# Tuning an antibody against a fungal GAG-pre-integrase domain protein

The target is a GAG-pre-integrase domain-containing protein from the Dothideomycetes, a class of fungi. The sequence used here may be just one domain of it.

Target sequence: MVVLEVIEPKYKSDSKWLKDAGYDGMPQFMISYGLKFPEDIDEAKKLIDGFREEQQAEFEAKYKRNTTDPKVIEAAMLWHRRMGHMNYHAVKELPQHSTGMDVDFSKLNVNDLPACSACSSAGMNPFEET

The binder is an antibody Fv, made of heavy-chain and light-chain variable domains.

Starting design: VH: QVQLVQSGAEVKKPGSSVKVSCKASGYNFSTSSMHWVRQAPGQGLEWMGWIIALYDLTQYNEKFKGRVTITADKSTSTAYMELSSLRSEDTAVYYCARFGGHTAYWGQGTTVTVSS VL: DIQMTQSPSSLSASVGDRVTITCKASQNIYEDLAWYQQKPGKAPKSLISSASILQSGVPSRFSGSGSGTDFTLTISSLQPEDFATYFCQQDNGEPYTFGQGTKVEIK

The two are predicted to dock like this:
């Protein structure tokens, strides 16, 4: 079982970014782009920054939409409950970090999700990230 | 199935050298990094360096630079670590390891004993 | 070099106990922290990558948390096979460094 990571692209370290992309580390990444280790490390870091920015822009575009399909809301609430009342931001990230999940949260705006009565009763706020 | 199989235990005298092998299978050996890590009796783990075999690219922990040489043979998918000018403090279990993506795989370890 | 300090160095616990082990980095390592389990005479085994990502085949009773400089490994209900030594390792920067280990023993 794989535990999902909820870190936005812009907050990933270079090491985390490389691991998520399937690289052993900076030297292997650099070699795959024709860069010389260690001479071209600054260029490699700029390349990773560029990828991180692109991924962050995609992340924000998906989460900035004003309209959420009621069926997507229903699915998100189901997964919130299944995952032990996981905060709504983490629920939205589940499909990105998991294989085998058959849901599309790309149009989900977390602020469109309803308050959860069980969370309120427990003194929890599912809209807060931690 | 990633496997790392190391050579057998060695007993060495101070001032000599030891060369430990690590045969890899189950992944693309030549394009992946192979690390060497040691553990003295009752002590923690200590990273020694790595190699990417395709380009004979190495990086060493400064502590061992000058005494350690890491090499690889792509045709046999085997990495080697040679430590020279051995001292009693070099008595340890030596591991090869692949730290790939989010997963680490370790060899079974090779005990090197340095005694006079 | 980035120093990794584990606490405690050893602990005694019973089957079923919740066990918490901490690891502190001498500088910000973001989430670049792995946890390993090691039994006597055996190589280390990966448990957790990037502070919180559980490795395939590792029981769900193991979990990791933290970022920056302070990290925690938790075993929610200790099992007989969990009596071992646990190490943290940072891979934010070379040289990669390990904590000194935490030995978990039977009470």
């Amino acid at each position: 079982m794989v535990v999902l990571e909820v870190i936005e692209p812009k907050y990933k370290s270079d090491s985390k970014w490389l691991k998520d992309a399937g690289y052993d580390g900076m030297p292997q990444f650099m070699i795959s782009y024709g860069l010389k280790f260690p001479e071209d490390i600054d260029e490699a870091k700029k390349l990773i920054d560029g990828f991180r920015e692109e991924q962050q822009a995609e992340f924000e575009a998906k989460y900035k939409r004003n309209t959420t399909d009621p069926k997507v809301i229903e699915a998100a609430m189901l997964w919130h409950r299944r995952m032990g009342h996981m905060n709504y931001h983490a629920v939205k990230e589940l499909p990105q970090h998991s294989t085998g999940m058959d849901v599309d949260f790309s149009k989900l705006n977390v602020n469109d999700l309803p308050a959860c009565s069980a969370c309120s009763s427990a003194g929890m706020n599912p809209f807060e990230e931690t | 199935q990633v496997q790392l199989v190391q050579s057998g235990a060695e007993v060495k005298k101070p001032g000599s050298s030891v060369k430990v092998s690590c045969k890899a299978s189950g992944y693309n050996f030549s394009t992946s990094s192979m690390h060497w890590v040691r553990q003295a009796p009752g002590q923690g783990l200590e990273w020694m360096g790595w190699i990417i075999a395709l380009y004979d690219l190495t990086q060493y922990n400064e502590k061992f630079k000058g005494r350690v040489t890491i090499t690889a043979d792509k045709s046999t998918s085997t990495a080697y670590m040679e430590l020279s000018s051995l001292r009693s403090e070099d008595t340890a279990v030596y591991y090869c390891a692949r730290f790939g993506g989010h997963t680490a795989y370790w060899g079974q370890g090779t005990t090197v004993t340095v005694s006079s | 070099d980035i120093q990794m300090t584990q606490s405690p160095s050893s602990l005694s616990a019973s089957v079923g106990d919740r066990v918490t082990i901490t690891c502190k980095a001498s500088q910000n390592i973001y989430e670049d922290l792995a946890w390993y389990q090691q039994k006597p005479g055996k190589a280390p085994k990966s448990l957790i990558s990037s502070a919180s990502i559980l490795q395939s085949g590792v029981p769900s009773r193991f979990s990791g948390s933290g970022s920056g400089t302070d990290f925690t490994l938790t075993i929610s209900s200790l099992q007989p096979e969990d009596f071992a030594t646990y190490f943290c390792q940072q891979d934010n920067g070379e040289p990669y460094t390990f904590g000194q280990g935490t030995k978990v023993e039977i009470k």

The site is a mostly helical stretch near the target's N-terminus, with residues numbered sequentially along each chain rather than by an antibody scheme. The light chain faces target S13, S15, K16 and K19. The heavy chain reaches from K19 and D20, across a loop carrying G22, Y23 and D24, to a largely hydrophobic patch around P27, Q28, I31 and F37.

Each step makes one or two substitutions in the parent, the best design so far, and is compared with it. All structures and binding changes here are computed, and none has been checked by experiment.

## 1. Heavy-chain S33V

Heavy-chain S33, in CDR-H1, makes backbone and side-chain hydrogen bonds to target D24. Valine here is predicted to boost binding, and S33V joins the parent.

The backbone bond survives, while the branched side chain rests against D24. A snugger fit may be worth more than the hydroxyl's bond, which has to compete with water.

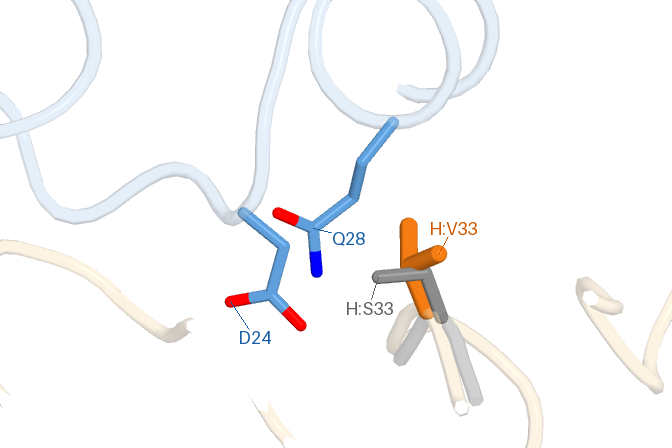
Heavy-chain S33V beside target D24 and Q28, with the old side chain in gray, the new one in orange and target residues in blue. Throughout, dashed lines are the polar contacts of just the one model drawn; the text counts only contacts that most of the models share.

## 2. Heavy-chain Y55R/L57F

Both positions lie in CDR-H2, where Y55 leans on target I31 and L57 on target F37. The double variant is less likely to bind, by the model, and is set aside.

R55 only grazes I31, and F57 settles on I31 instead of F37. Heavy-chain H102 also shifts, losing close contact with target D20 and meeting target L4. Thinner coverage of the hydrophobic patch is a plausible cause, though the two substitutions cannot be judged separately.

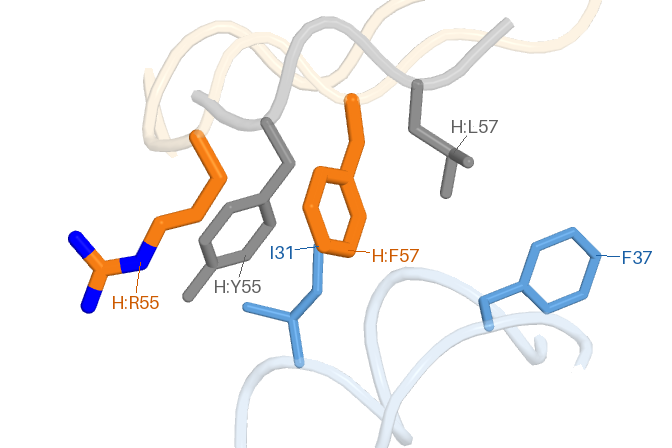
Heavy-chain Y55R/L57F with target I31 and F37.

## 3. Heavy-chain W50V

The indole of heavy-chain W50, in CDR-H2, lies against target P27 and F37. Swapping it for valine is predicted to impair binding, so tryptophan stays.

V50 makes no lasting contact with the target. The interface rearranges: light-chain E94 reaches target M26 and P27, but heavy-chain V33 loses its backbone bond to target D24. Valine is probably too short to replace a broad ring against proline and phenylalanine.

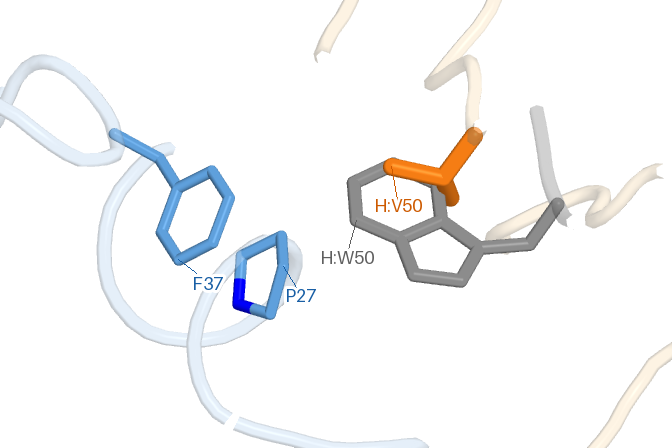
Heavy-chain W50V with target P27 and F37.

## 4. Light-chain S49D

Light-chain S49 is a framework residue just within reach of target K19. With aspartate here, predicted binding is essentially unchanged, and the parent keeps serine.

D49 does form a salt bridge with K19, but light-chain E31 loses its contact with target K16. The two may cancel. K19 also already pairs with light-chain D91, so another acid may have little to add.

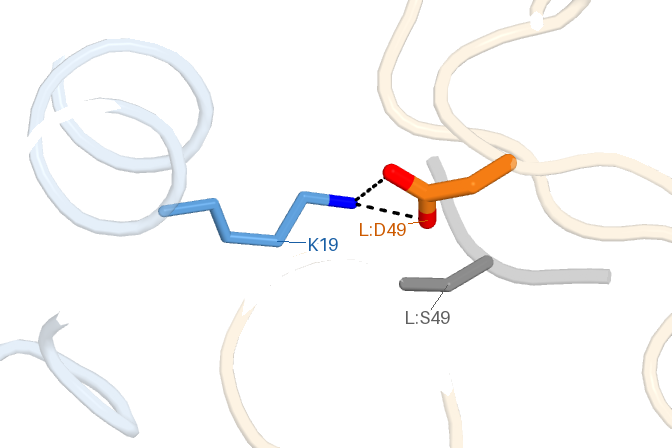
Light-chain S49D with target K19.

## 5. Heavy-chain I52F

In the parent, heavy-chain I52 of CDR-H2 nestles against target P27 and I31. Phenylalanine is predicted to diminish binding and is not kept.

The ring retains both neighbors and also touches target Q28, so the local contacts do not explain the result. Light-chain E31 again loses target K16, which could mean that the extra bulk nudges the whole antibody.

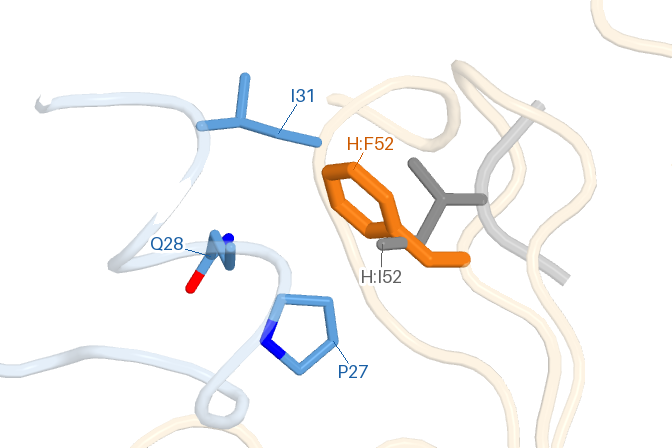
Heavy-chain I52F with target P27, Q28 and I31.

## 6. Heavy-chain V33S/Y55K

Heavy-chain V33 rests on target D24 and bonds to it through the backbone, while Y55 covers target I31. Restoring serine at 33 and placing lysine at 55 leaves the design about as likely to bind, by the model. The parent stands.

S33 regains its side-chain hydrogen bond, and K55 lies against I31, presumably using its hydrocarbon stem. Since valine was favored in step 1, either lysine offsets its loss or the preference at 33 is modest.

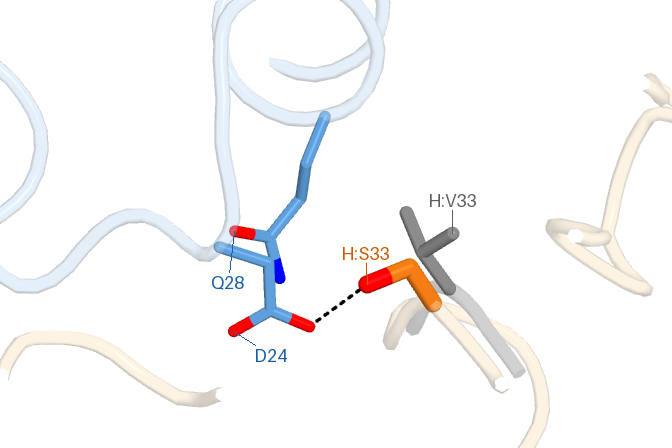
Heavy-chain V33S with target D24 and Q28.

## 7. Light-chain Y30W/D32R

In CDR-L1, Y30 sits against target S13, and D32 hydrogen-bonds to S13 and touches target S15. Together these substitutions are predicted to impair binding severely, and both are dropped.

The model cannot place this variant reliably, so its contacts are unknown. Replacing an acid with a long, positive side chain near target K16 and K19 could cause repulsion, but the larger ring at 30 might also be responsible.

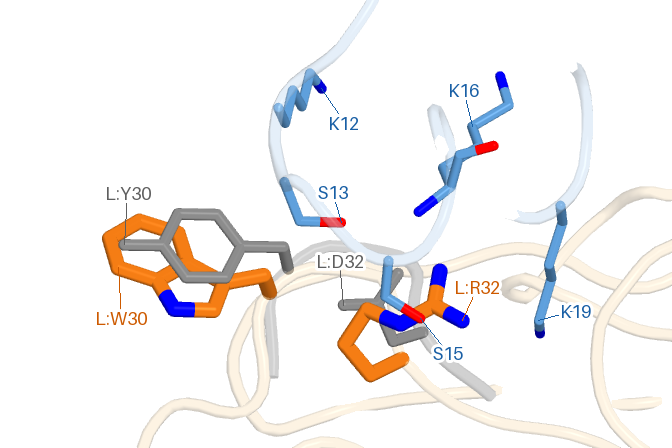
Light-chain Y30W/D32R, laid onto the parent's pose, with target K12, S13, S15, K16 and K19.

## 8. Heavy-chain G100K

Heavy-chain G100, in CDR-H3, has only a glancing contact with target D24. Lysine is predicted to improve binding, and G100K is carried forward.

K100 hydrogen-bonds to the backbone of target G22. Heavy-chain T31 loses its backbone bond to target Q28, and heavy-chain H102 loosens against target D20. The likely gain is a side chain long enough to reach the target's loop, with a charge that suits the nearby aspartates, although no new salt bridge appears.

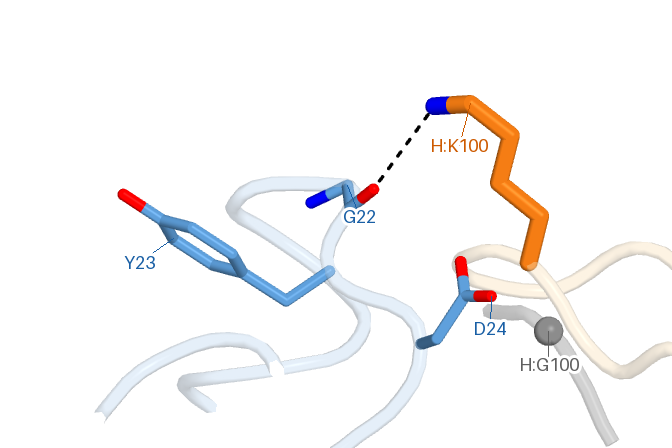
Heavy-chain G100K with target G22, Y23 and D24.

## 9. Heavy-chain L57Y and light-chain S50N

Heavy-chain L57 touches target F37, and light-chain S50, in CDR-L2, touches target K16. By the model, this pair makes the design much less likely to bind, and neither is retained.

Y57 stays against F37 and adds a hydrogen bond to its backbone, while N50 still meets K16. Heavy-chain I52 loses contact with target Q28, but that seems too little to explain so large a drop. Either substitution could be the cause.

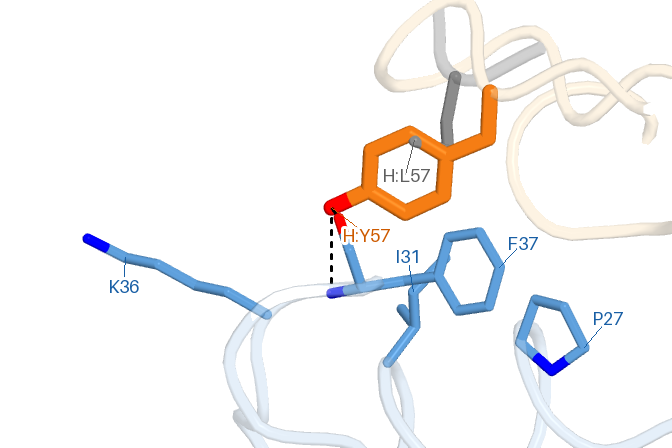
Heavy-chain L57Y with target P27, I31, K36 and F37.

## 10. Light-chain S50D/D91L

Light-chain S50 lies against target K16. D91, in CDR-L3, forms a salt bridge with target K19 and a backbone hydrogen bond to target S15. The combination is predicted to diminish binding sharply, leaving the parent in place.

No trustworthy arrangement of the complex emerges. Leucine cannot pair with K19, which makes D91L a natural suspect. However, the other variant that changes light-chain S50 also fares very poorly, so that position may need to stay small.

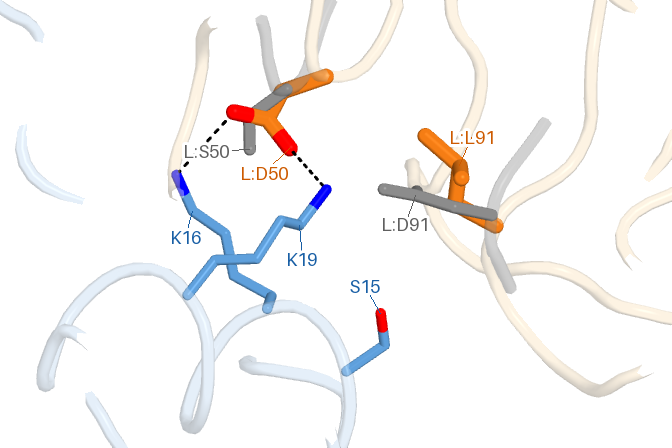
Light-chain S50D/D91L with target S15, K16 and K19.

## 11. Heavy-chain L57W and light-chain N92H

Heavy-chain L57 contacts target F37, while light-chain N92, in CDR-L3, just brushes target S13. This variant is more likely to bind, by the model, and becomes the parent with both substitutions.

W57 spreads across target P27, I31, K36 and F37, whereas H92 remains marginal. Elsewhere on the heavy chain, T31 recovers its bond to target Q28, L54 meets target I31, and R98 draws closer to target D24.

The indole may span the patch in a way that the smaller rings of steps 2 and 9 do not. Every substitution at 57 comes with a partner, though, so tryptophan cannot be credited alone.

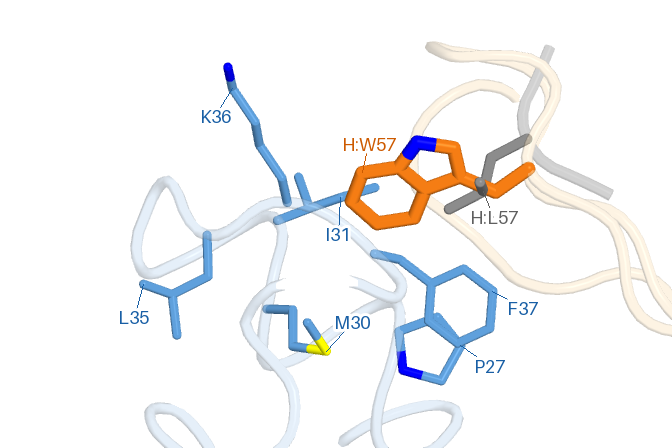
Heavy-chain L57W with target P27, M30, I31, L35, K36 and F37.

## 12. Heavy-chain H102E

Heavy-chain H102, in CDR-H3, rests on target K19 and hydrogen-bonds to target D20. Glutamate makes little difference to predicted binding, so histidine remains.

E102 gains a salt bridge with target K16 but sits close to the like charge of D20. Heavy-chain G101 also loses its backbone bond to target Y23. On this mixed-charge surface, the gain and the costs probably balance.

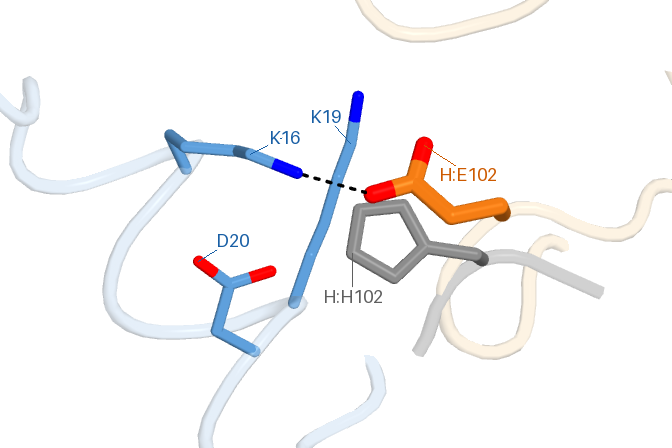
Heavy-chain H102E with target K16, K19 and D20.

## 13. Heavy-chain G101S

Heavy-chain G101 ties CDR-H3 to target Y23 through a hydrogen bond between their backbones. The model rates the serine variant about as likely to bind, and it is not adopted.

S101 preserves that bond, adds one to the backbone of target K19 and touches target G22. Heavy-chain R98, meanwhile, fits less closely against target D24. There seems to be room for a small side chain here, but no net reward.

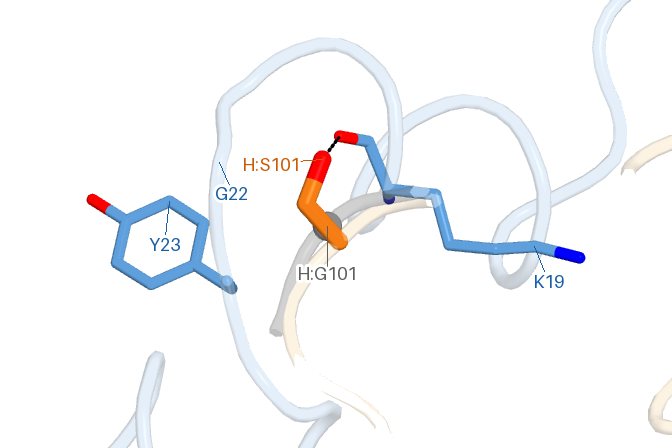
Heavy-chain G101S with target K19, G22 and Y23.

## 14. Heavy-chain Q59G

Heavy-chain Q59, in CDR-H2, skims target F37. Predicted binding holds level with glycine, and the parent is unchanged.

G59 has no persistent contact with the target, which suggests that the glutamine contributes little from the rim of the patch.

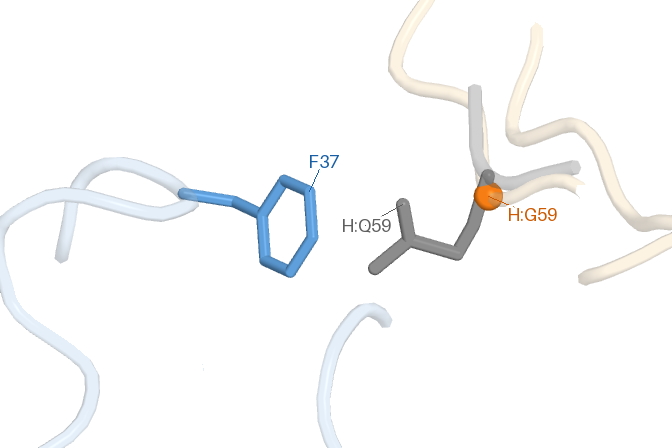
Heavy-chain Q59G with target F37.

## 15. Heavy-chain R98P

At the base of CDR-H3, R98 lies against target D24 and forms a salt bridge with it. Proline is predicted to impair binding greatly, and arginine is kept.

P98 no longer engages the target, and the hydrogen bonds from heavy-chain T31, V33 and K100 disappear too. Heavy-chain S32 and G101 pick up bonds to D24, apparently without making up the loss. The missing charge pair probably matters, though proline may also distort the loop.

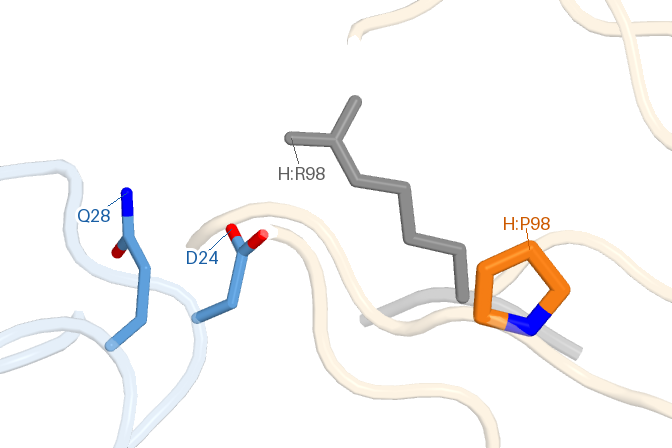
Heavy-chain R98P with target D24 and Q28.

## 16. Light-chain S52D

Light-chain S52, in CDR-L2, hydrogen-bonds to target E5 in the starting design but has no stable contact in the current parent. Aspartate is predicted to leave binding much the same and is not taken up.

D52 also stays clear of the target, so this position appears to lie outside the working interface.

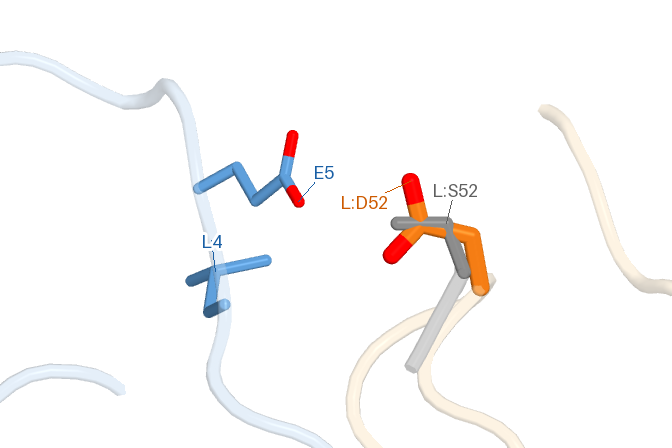
Light-chain S52D with target L4 and E5.

## What this target wants

The best design overall is the one from step 11, carrying heavy-chain S33V/L57W/G100K and light-chain N92H.

Final design: VH: QVQLVQSGAEVKKPGSSVKVSCKASGYNFSTSVMHWVRQAPGQGLEWMGWIIALYDWTQYNEKFKGRVTITADKSTSTAYMELSSLRSEDTAVYYCARFKGHTAYWGQGTTVTVSS VL: DIQMTQSPSSLSASVGDRVTITCKASQNIYEDLAWYQQKPGKAPKSLISSASILQSGVPSRFSGSGSGTDFTLTISSLQPEDFATYFCQQDHGEPYTFGQGTKVEIK

It is predicted to bind far better than the starting design, with moderate confidence in the modelled interface.

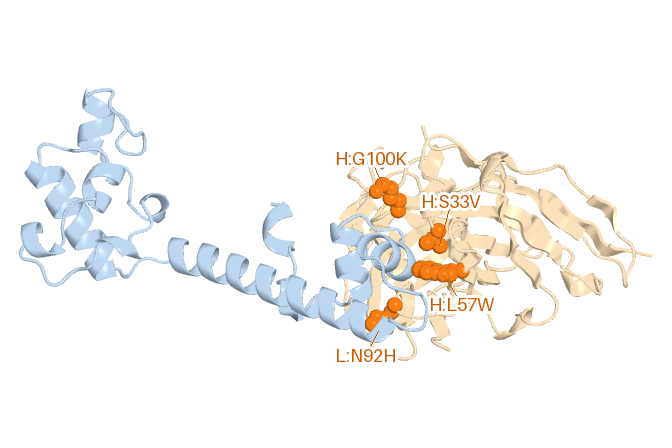
The final complex, with the target in pale blue, the binder in pale orange and the side chains that differ from the start as orange spheres.

Over target P27, I31 and F37, the predictions favor broad hydrophobic cover from heavy-chain W50 and W57, the latter tested only alongside light-chain N92H. Shape matters as well as size, since compact I52 is preferred to phenylalanine.

At the target's G22 to D24 loop, they favor positive side chains and backbone hydrogen bonds. Heavy-chain R98 pairs with D24, K100 reaches G22, and a small residue at 101 holds Y23. Valine at heavy-chain 33 fits against D24.

Along target S13 to K19, they favor keeping light-chain Y30, D32, S50 and D91, with acids facing this lysine-rich stretch, though that evidence comes from paired substitutions. Further acids at light-chain 49 or heavy-chain 102 form salt bridges without a predicted gain.

The changes to avoid, by the model, are shrinking heavy-chain W50, enlarging heavy-chain I52, replacing heavy-chain R98 with proline, and combinations that trade the light chain's acids for positive or hydrophobic side chains.